# Tuning a minibinder against a bacterial response regulator

Our target was a bacterial response regulator.

Target sequence: MIKRILVIDDDEAIRKVFLLALEGTSFQVDTVSSGEKGIEMVQEQSYDLIYIDLKMPGMNGVDTLKKIRKINPDIPVYIITAYYGEFADQLTKAQADGLNFELMMKPLTMDQIVCLTRGILEGSTLY

Starting binder sequence: MIKKLIKKLKKKAKKNKKARKFVKKNLKLVKKAIKEIKKGKEPIIIVLPDPNQDPDNPKPAGVILIPPIKGNPIEGVIRALKQIDILVSGILKQ

Folding the sequences together gives this model.
Amino acid sequence: MIKRILVIDDDEAIRKVFLLALEGTSFQVDTVSSGEKGIEMVQEQSYDLIYIDLKMPGMNGVDTLKKIRKINPDIPVYIITAYYGEFADQLTKAQADGLNFELMMKPLTMDQIVCLTRGILEGSTLY
Amino acid sequence: MIKKLIKKLKKKAKKNKKARKFVKKNLKLVKKAIKEIKKGKEPIIIVLPDPNQDPDNPKPAGVILIPPIKGNPIEGVIRALKQIDILVSGILKQ
Repeated sequence: MIKRILVIDDDEAIRKVFLLALEGTSFQVDTVSSGEKGIEMVQEQSYDLIYIDLKMPGMNGVDTLKKIRKINPDIPVYIITAYYGEFADQLTKAQADGLNFELMMKPLTMDQIVCLTRGILEGSTLY
Repeated sequence: MIKKLIKKLKKKAKKNKKARKFVKKNLKLVKKAIKEIKKGKEPIIIVLPDPNQDPDNPKPAGVILIPPIKGNPIEGVIRALKQIDILVSGILKQ
């Protein structure tokens, strides 16, 4: 069974880091450069994990996730940002309103990406 | 529930040196948050997800942030422990 990952980030360097970090795994990794494109991908196929950049031109990561949740409420999502402080109020309100996601601060290392991704997709829970 | 999760995390990591160091490092942060909650505070909880980062010589690396849920800061502790569990699984799969 092939696990599928979607990475939504307007920064090409970030998309390349995810592709390189996960190259040696059995996961299928799709990357897109905008929230709008990410929503299209979720409409067309199933994903097991989504990484979403918070600060993007046009549609930001919170708005992107809101639309994705209308399509699939349960996919694990990590919102990624270099700028927590700028978005702190928006993120707090989104979580208070029931939007389900985890929050991760940049910079991302390849080891972090591999460890987190394998833990989510191949790990056992203690609960 | 929290004590049981911590005990299970330690047991899960027991036979892997990297996982043990990882759990020890992150449980320090969780325990600090618990002390602040007992004082009536609602802390942001940080999980350090880099399994290879030397805690004595840290490099710039990302963190998982768990902002408090207003009026229910203990849920943040549970979320932190769940993130640590996910990352231990990732370490054990390497």

All the structures and binding outcomes here came from computation, and none was measured.

## The binder's helices and the target's C-terminal end

The first mutant changed the binder's Leu9 to Phe, Ala61 to Lys and Lys93 to Asp. Leu9 had rested on the target's Leu126, Ala61 had grazed its Pro107 and Gln112, and Lys93 had packed against and hydrogen-bonded to its Arg118 and Glu122.

Predicted binding was greatly reduced, so the starting sequence remained our working design. No reliable complex emerged for us to inspect, though an aspartate beside the acidic Glu122 may have been repelled.

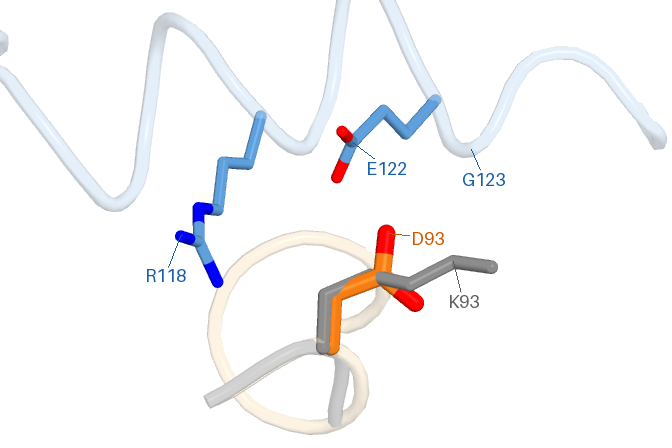
Lys93 to Asp near the target's Arg118, Glu122 and Gly123, with the old side chain gray, the new one orange and target residues blue. Here and below, any dashes link polar atoms that lie close in one sampled model; some don't hold up in repeat predictions, and the text doesn't count them.

Next came Arg79 to Met and Ile86 to Val, both in the binder's third helix. Arg79 had formed a salt bridge with the target's Glu102, and Ile86 had lain against its Gly119 and Ile120.

This pair sharply reduced predicted binding, and the binder could not be placed with confidence. Methionine cannot form a salt bridge and valine fills less space than isoleucine, so either might have been responsible.

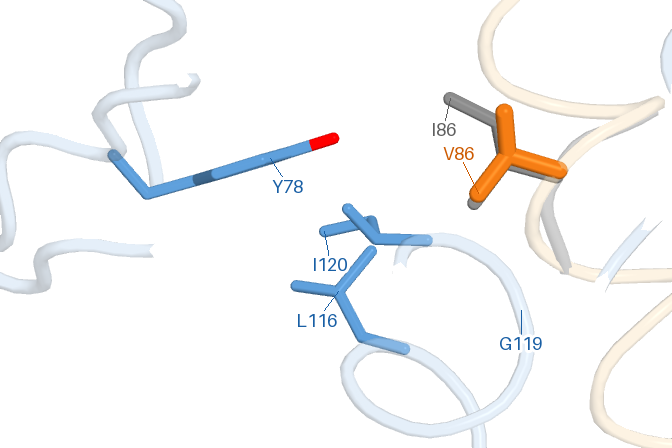
Ile86 to Val, laid onto the earlier design's pose, near the target's Tyr78, Leu116, Gly119 and Ile120.

Another mutant combined Leu5 to Gln, Leu65 to Phe and Lys93 to Asp. Leu5 had brushed the target's Leu126, and Lys93 had met its Arg118 and Glu122. Leu65, on the binder's second strand, had nestled among the target's Tyr84, Leu103 and Met105, bonding backbone to backbone with Leu103.

Again predicted binding was greatly reduced, with no dependable pose. Asp93 was a repeat suspect, but we never saw it alone.

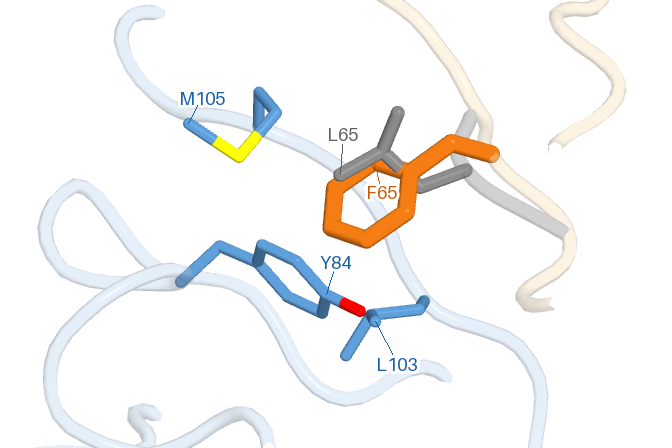
Leu65 to Phe among the target's Tyr84, Leu103 and Met105.

Then we had Arg79 to Lys, at the salt bridge to the target's Glu102, and Lys93 to Leu, against its Arg118 and Glu122.

Predicted binding improved, and this became the working design. Lys79 kept the bridge. Leu93 kept the packing and the bond from its backbone to Arg118, while giving up the hydrogen bond to Glu122. The binder's Ser89 also settled on the target's Gly123, although its Leu87 left the target's Cys115. Perhaps position 93 mainly needed to cover the hydrocarbon stems of those charged target residues, a job leucine does well.

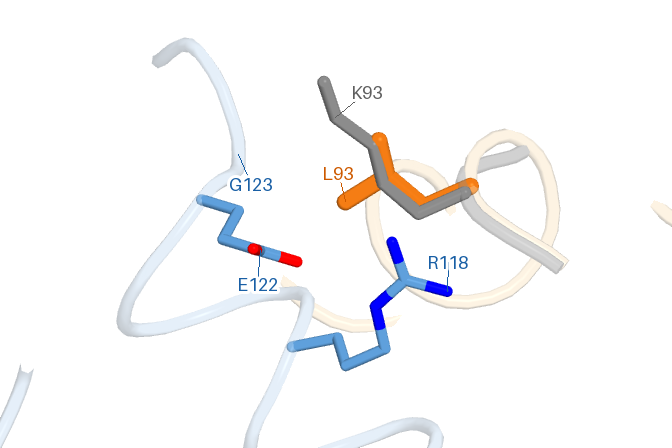
Lys93 to Leu beside the target's Arg118, Glu122 and Gly123.

## The paired strands and the target's tail

In and around the binder's second strand came Pro49 to Leu, Ala61 to Ser and Val63 to Thr. Pro49 had touched the target's Met104 and Gln112, and Ala61 its Pro107. Val63 had both packed against the target's Met105 and paired with its backbone.

The result was improved predicted binding, and all three mutations were carried forward. Leu49 and Ser61 kept the same partners, while Thr63 retained only the backbone bond. The binder's Asp85 gained the target's Thr125, but other contacts slipped away, so the structure offered no clear explanation. Threonine favors strands and may have suited a partly exposed site.

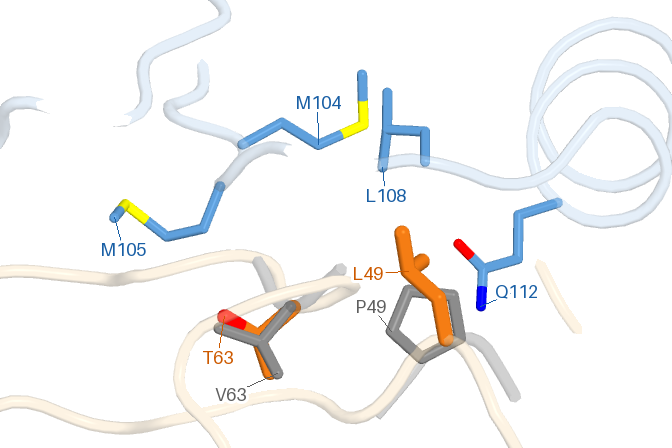
Val63 to Thr and Pro49 to Leu near the target's Met104, Met105, Leu108 and Gln112.

The following mutant carried Lys12 to Arg, Leu65 to Ile and Leu93 to Gln. Lys12 had held the target's tail, bonding to the Ser124 backbone and lying on Leu126. Leu65 had occupied the target's Tyr84, Leu103 and Met105 patch, and Leu93 had covered its Arg118 and Glu122.

Here predicted binding was reduced. Ile65 preserved its contacts, but Arg12 only skimmed Ser124, Gln93 lost the bond to Arg118, and the binder's Leu9 came off Leu126. A looser hold on the target's C-terminal end was a plausible cause.

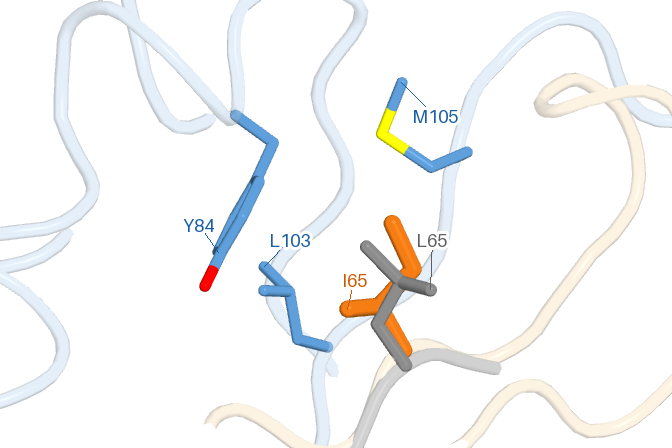
Leu65 to Ile against the target's Tyr84, Leu103 and Met105.

What about Lys12 to Ser with Lys79 to Tyr? The first lysine had reached the target's Ser124 and Leu126, and the second had paired with its Glu102.

Predicted binding was much reduced. Neither replacement found a stable partner, and the binder's Pro67 lost the target's Tyr84. Serine was probably too short to reach the tail, while tyrosine offered the glutamate no opposite charge.

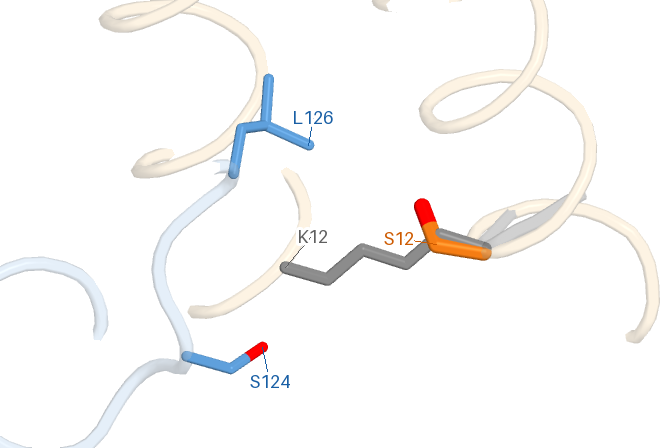
Lys12 to Ser near the target's Ser124 and Leu126.

## The face of the third helix

Ile64 to Thr, Ile86 to Phe and Ile91 to Leu arrived together. Ile86 had sat on the target's Gly119 and Ile120. The others had made only glancing contact, Ile64 with the target's Tyr78, Leu103 and Met104, and Ile91 with its Cys115.

They reduced predicted binding by a wide margin. Yet Phe86 kept its partners and added the target's Tyr127, and Leu91 closed onto Cys115, while the binder's Leu49 and Asp85 lost some packing. So new contacts were no guarantee of progress. The ring may have been too bulky for a site where a target glycine lets helices approach closely.

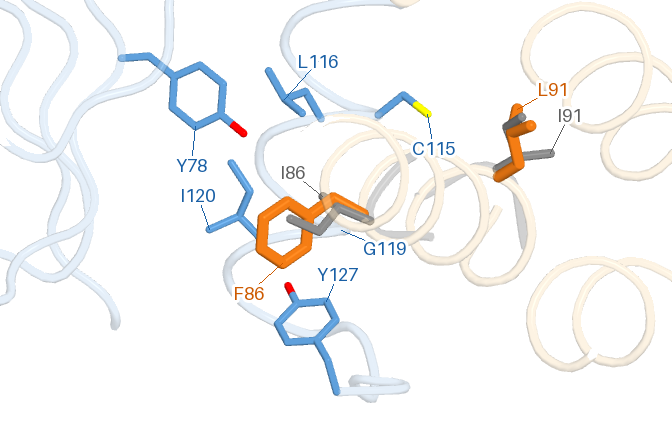
Ile86 to Phe and Ile91 to Leu with the target's Cys115, Gly119, Ile120 and Tyr127.

Along the same helix came Ile86 to Arg, Leu87 to Asn and Ile91 to Gln. Ile86 had covered the target's Gly119 and Ile120, Leu87 had leaned on its Leu116, and Ile91 had just reached its Cys115.

Predicted binding was again strongly reduced. Arg86 traded its packing for a hydrogen bond to the target's Tyr78, and Asn87 and Gln91 made only faint contact. Polar side chains were presumably poor cover for this greasy surface, and extra packing by the binder's Ile64 did not compensate.

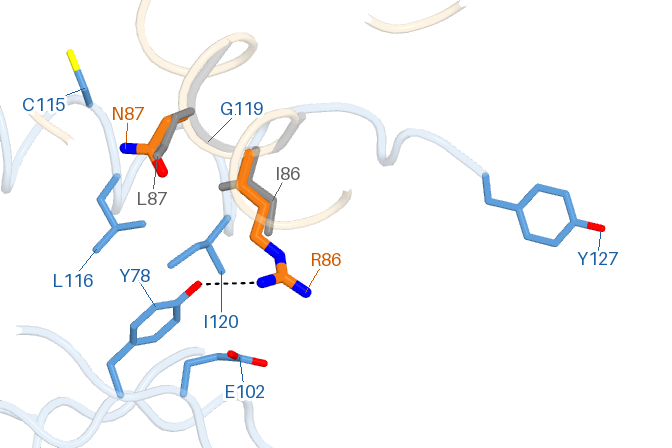
Ile86 to Arg and Leu87 to Asn near the target's Tyr78, Leu116, Gly119 and Ile120.

## The strand and its flanking loops

The next mutations were Leu49 to Phe, Pro67 to Ala and Ile91 to Thr. Leu49 had contacted the target's Met104 and Gln112, Pro67 its Tyr84, and Ile91, marginally, its Cys115.

This mutant showed greatly reduced predicted binding. Phe49 additionally reached the target's Leu116 and Thr91 stayed marginal, but Ala67 left Tyr84. The binder's Gly62 and Lys12 also lost their bonds to the target's backbone at Pro107 and Ser124. Making room for the ring may have shifted the loop leading into the strand.

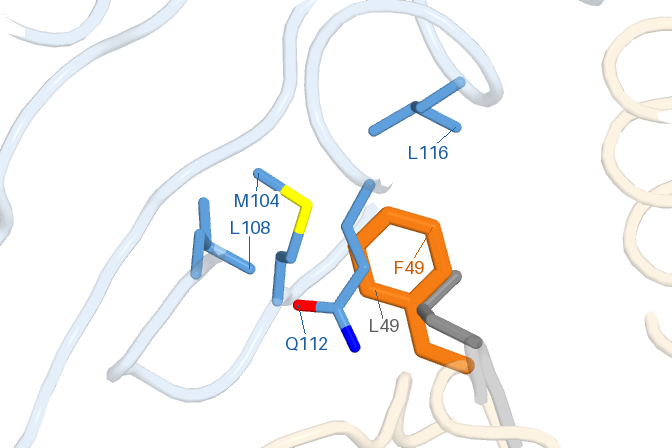
Leu49 to Phe among the target's Met104, Leu108, Gln112 and Leu116.

Pro67 to Ala then appeared with Leu65 to Phe and Gln94 to Arg. Pro67 and Leu65 had shared the target's Tyr84, with Leu65 also on its Leu103 and Met105. Gln94 had lightly touched the target's Val114 and Cys115.

The combination reduced predicted binding. Phe65 kept its backbone bond to Leu103 but no longer packed against it, Ala67 again left Tyr84, and Arg94 found no lasting partner. The hydrophobic patch was probably less snugly filled.

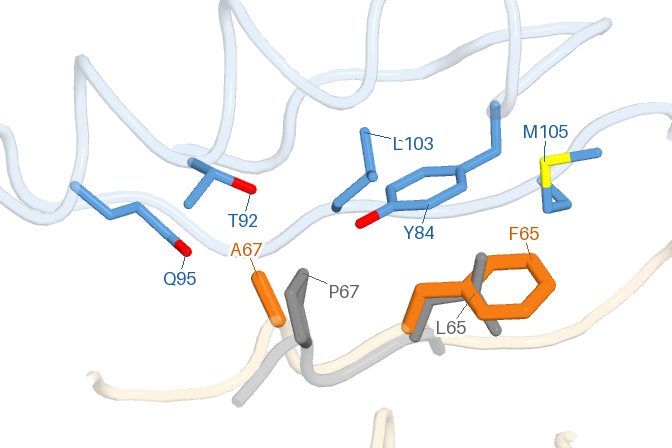
Leu65 to Phe and Pro67 to Ala near the target's Tyr84, Thr92, Gln95, Leu103 and Met105.

Now consider Lys59 to Asp and Pro60 to Lys in a binder loop, with Ile74 to Lys in the third helix. Pro60 had grazed the target's Met105, and the others had made no consistent contact.

Predicted binding was improved, and the working design took on all three. None of the new side chains steadily touched the target, whose Met104 simply exchanged the binder's Leu49 for Ile64. The contacts did not explain the gain; altered loop flexibility or surface charge might have contributed.

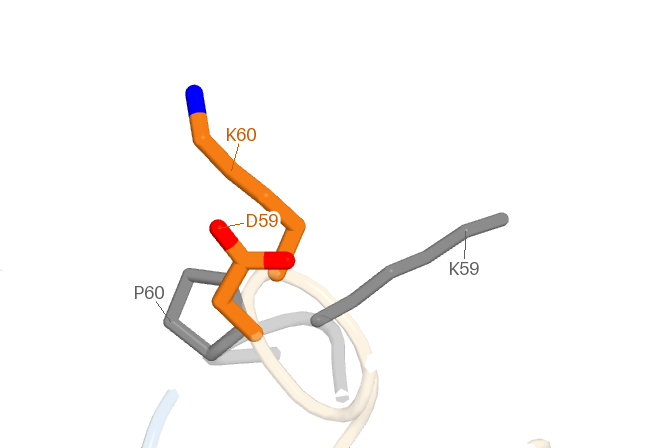
Pro60 to Lys and Lys59 to Asp, with no target residue close enough to draw.

On that background came Lys12 to Ser, Leu49 to Ala and Leu65 to Arg. Lys12 had engaged the target's Ser124 and Leu126, Leu49 its Gln112, and Leu65 its Tyr84, Leu103 and Met105.

We saw a large reduction in predicted binding. Ala49 still met Gln112, but Ser12 let go of the tail. Arg65 kept its backbone bond while packing only on Met105. A charge in that hydrophobic patch was likely costly, though the shortened residue 12 could have shared the blame.

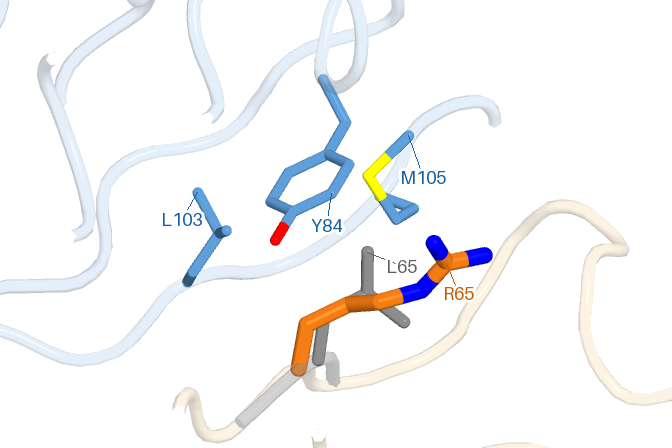
Leu65 to Arg beside the target's Tyr84, Leu103 and Met105.

Another mutant brought Leu65 to Phe, Pro67 to Met and Ser89 to Gln. Leu65 and Pro67 had covered the patch around the target's Tyr84, while Ser89 had touched its Gly123 and bonded to its Ser124 backbone.

Predicted binding was reduced. Phe65 held its contacts this time, and Met67 spread from Tyr84 onto the target's Leu91, Gln95, Phe101 and Leu103. Gln89, however, lost the hydrogen bond. That loss, or the loss of proline's rigidity, may have outweighed the added packing.

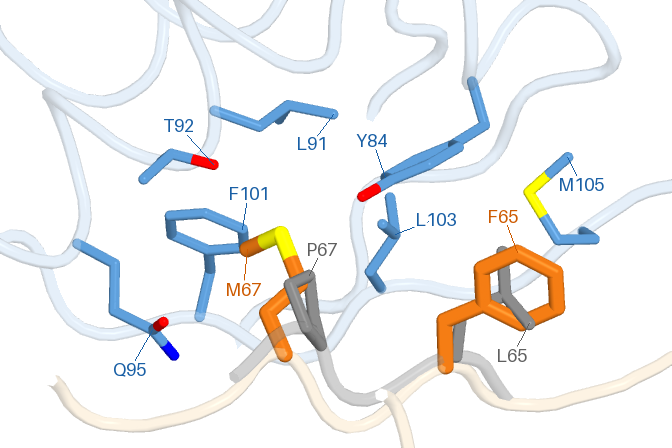
Pro67 to Met and Leu65 to Phe with the target's Tyr84, Leu91, Gln95, Phe101, Leu103 and Met105.

## Around the target's Tyr78 and tail

Gln53 to Thr was paired with Gln83 to His. Gln53, in a loop, had skimmed the target's Gln112. Gln83, on the third helix, had hydrogen-bonded to the target's Tyr78 and packed against both it and Glu102.

These mutations reduced predicted binding. Thr53 fell out of contact, but His83 reproduced the glutamine's interactions, and the binder's Ser61 gained a bond to Gln112. The contacts left this result unexplained.

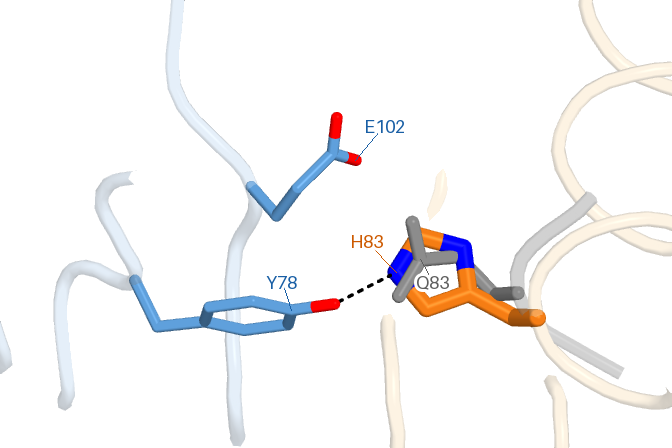
Gln83 to His next to the target's Tyr78 and Glu102.

Then came Leu9 to Met, Ile44 to Ala and Asp85 to Val. Leu9 and Asp85 had both rested on the target's Leu126, with Asp85 also bonding to its backbone, and Ile44 had touched the target's Tyr84.

Predicted binding was essentially unchanged, and the working design stayed as it was. Met9 and Ala44 lost their partners, Val85 hardly reached Leu126, and the binder's Lys12 lost its bond to the target's Ser124. Perhaps these contacts mattered little, or something unseen offset their loss.

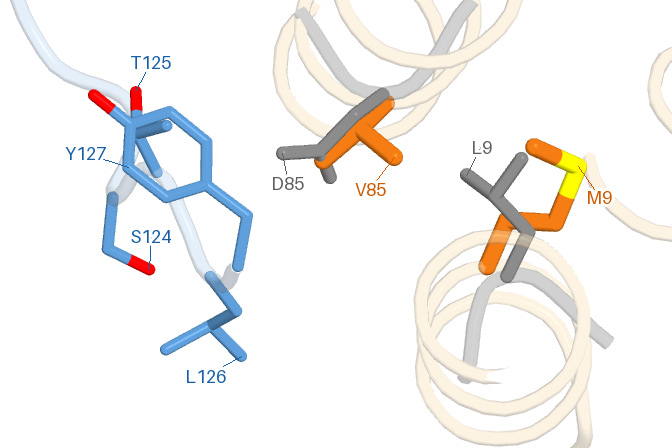
Asp85 to Val and Leu9 to Met along the target's Ser124, Thr125, Leu126 and Tyr127.

A further mutant had Asp85 to His, Ile86 to Leu and Leu93 to Val. On the target, Asp85 had held Leu126, Ile86 had met Gly119 and Ile120, and Leu93 had spanned Arg118 and Glu122.

This time predicted binding was reduced. His85 moved to the target's Tyr127, Leu86 lost Gly119, and Val93 lost Glu122. The binder's first helix also shed contacts with the tail. Since similar tail losses had just been tolerated, side-chain shape at 86 or 93 seemed the likelier cause.

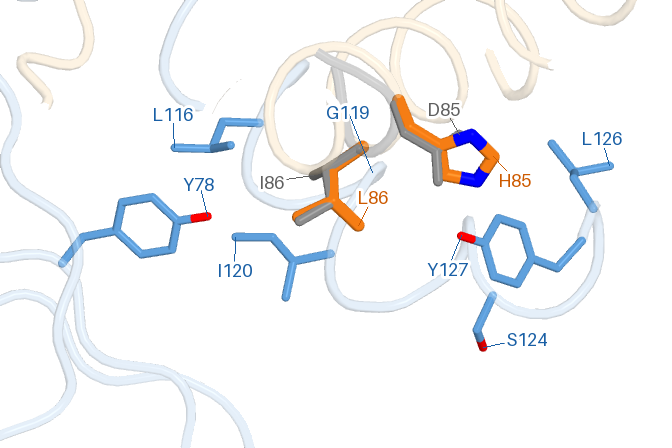
Ile86 to Leu and Asp85 to His near the target's Gly119, Ile120, Leu126 and Tyr127.

Gln53 to Tyr, Gln83 to Tyr and Asp85 to Leu were also tried together. Gln53 had brushed the target's Gln112, Gln83 had engaged its Tyr78 and Glu102, and Asp85 had bonded to its Leu126.

Predicted binding was severely reduced. Tyr53 had no stable partner, Tyr83 bonded to Glu102 but abandoned Tyr78, and Leu85 only grazed the target's Tyr127. The binder's Leu9 and Lys12 lost tail contacts too. A large ring at 83 may have been unable to fit where glutamine had.

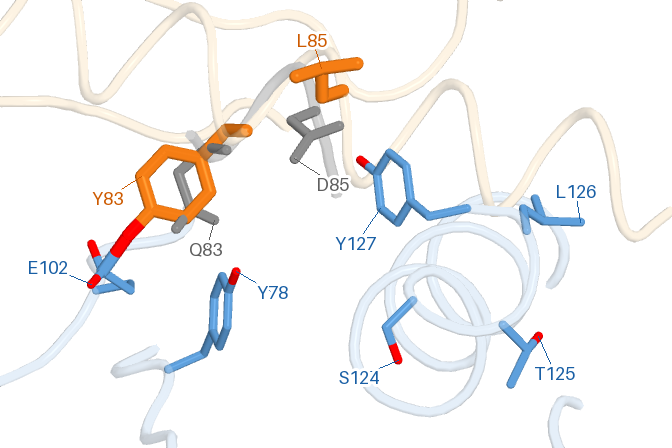
Gln83 to Tyr and Asp85 to Leu near the target's Tyr78, Glu102, Leu126 and Tyr127.

## The whole interface

The best design overall carried Pro49 to Leu, Lys59 to Asp, Pro60 to Lys, Ala61 to Ser, Val63 to Thr, Ile74 to Lys, Arg79 to Lys and Lys93 to Leu. Its predicted binding was greatly improved over the start, and its interface was modelled with confidence.

Final sequence: MIKKLIKKLKKKAKKNKKARKFVKKNLKLVKKAIKEIKKGKEPIIIVLLDPNQDPDNPDKSGTILIPPIKGNPKEGVIKALKQIDILVSGILLQ

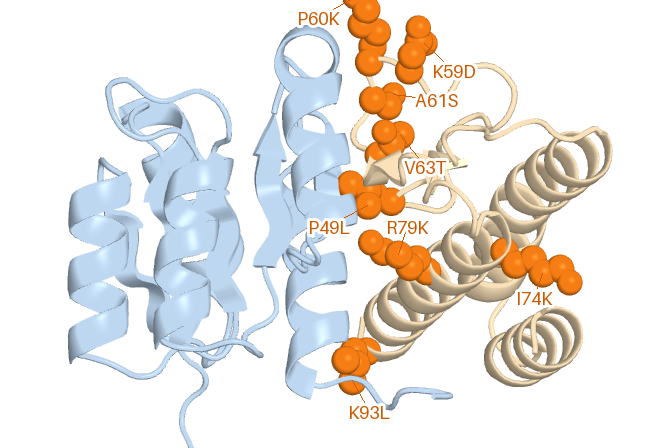
The final complex, with the target pale blue, the binder pale orange and side chains that differ from the start as orange spheres.

So what did this target want? Mutations always came in groups, so the lessons for single positions are inferences. The predictions favored a binder whose backbone at 62, 63 and 65 paired with the target's Pro107, Met105 and Leu103, with leucine at 65 and proline at 67 against the target's Tyr84.

On the binder's third helix, they favored a positive charge at 79 for the target's Glu102, glutamine at 83 for its Tyr78, and aliphatic side chains along its helix: isoleucine at 86 and leucines at 87 and 93. Lysine at 12 and serine at 89 suited the target's tail, although some tail contacts appeared dispensable.

They disfavored an acid at binder position 93, a short side chain at 12, polar residues at 65, 86 or 87, and bulky rings at 49, 65, 83 or 86, even where a ring added contacts. The predicted gains came from keeping the central packing and strand pairing while adjusting the residues around them.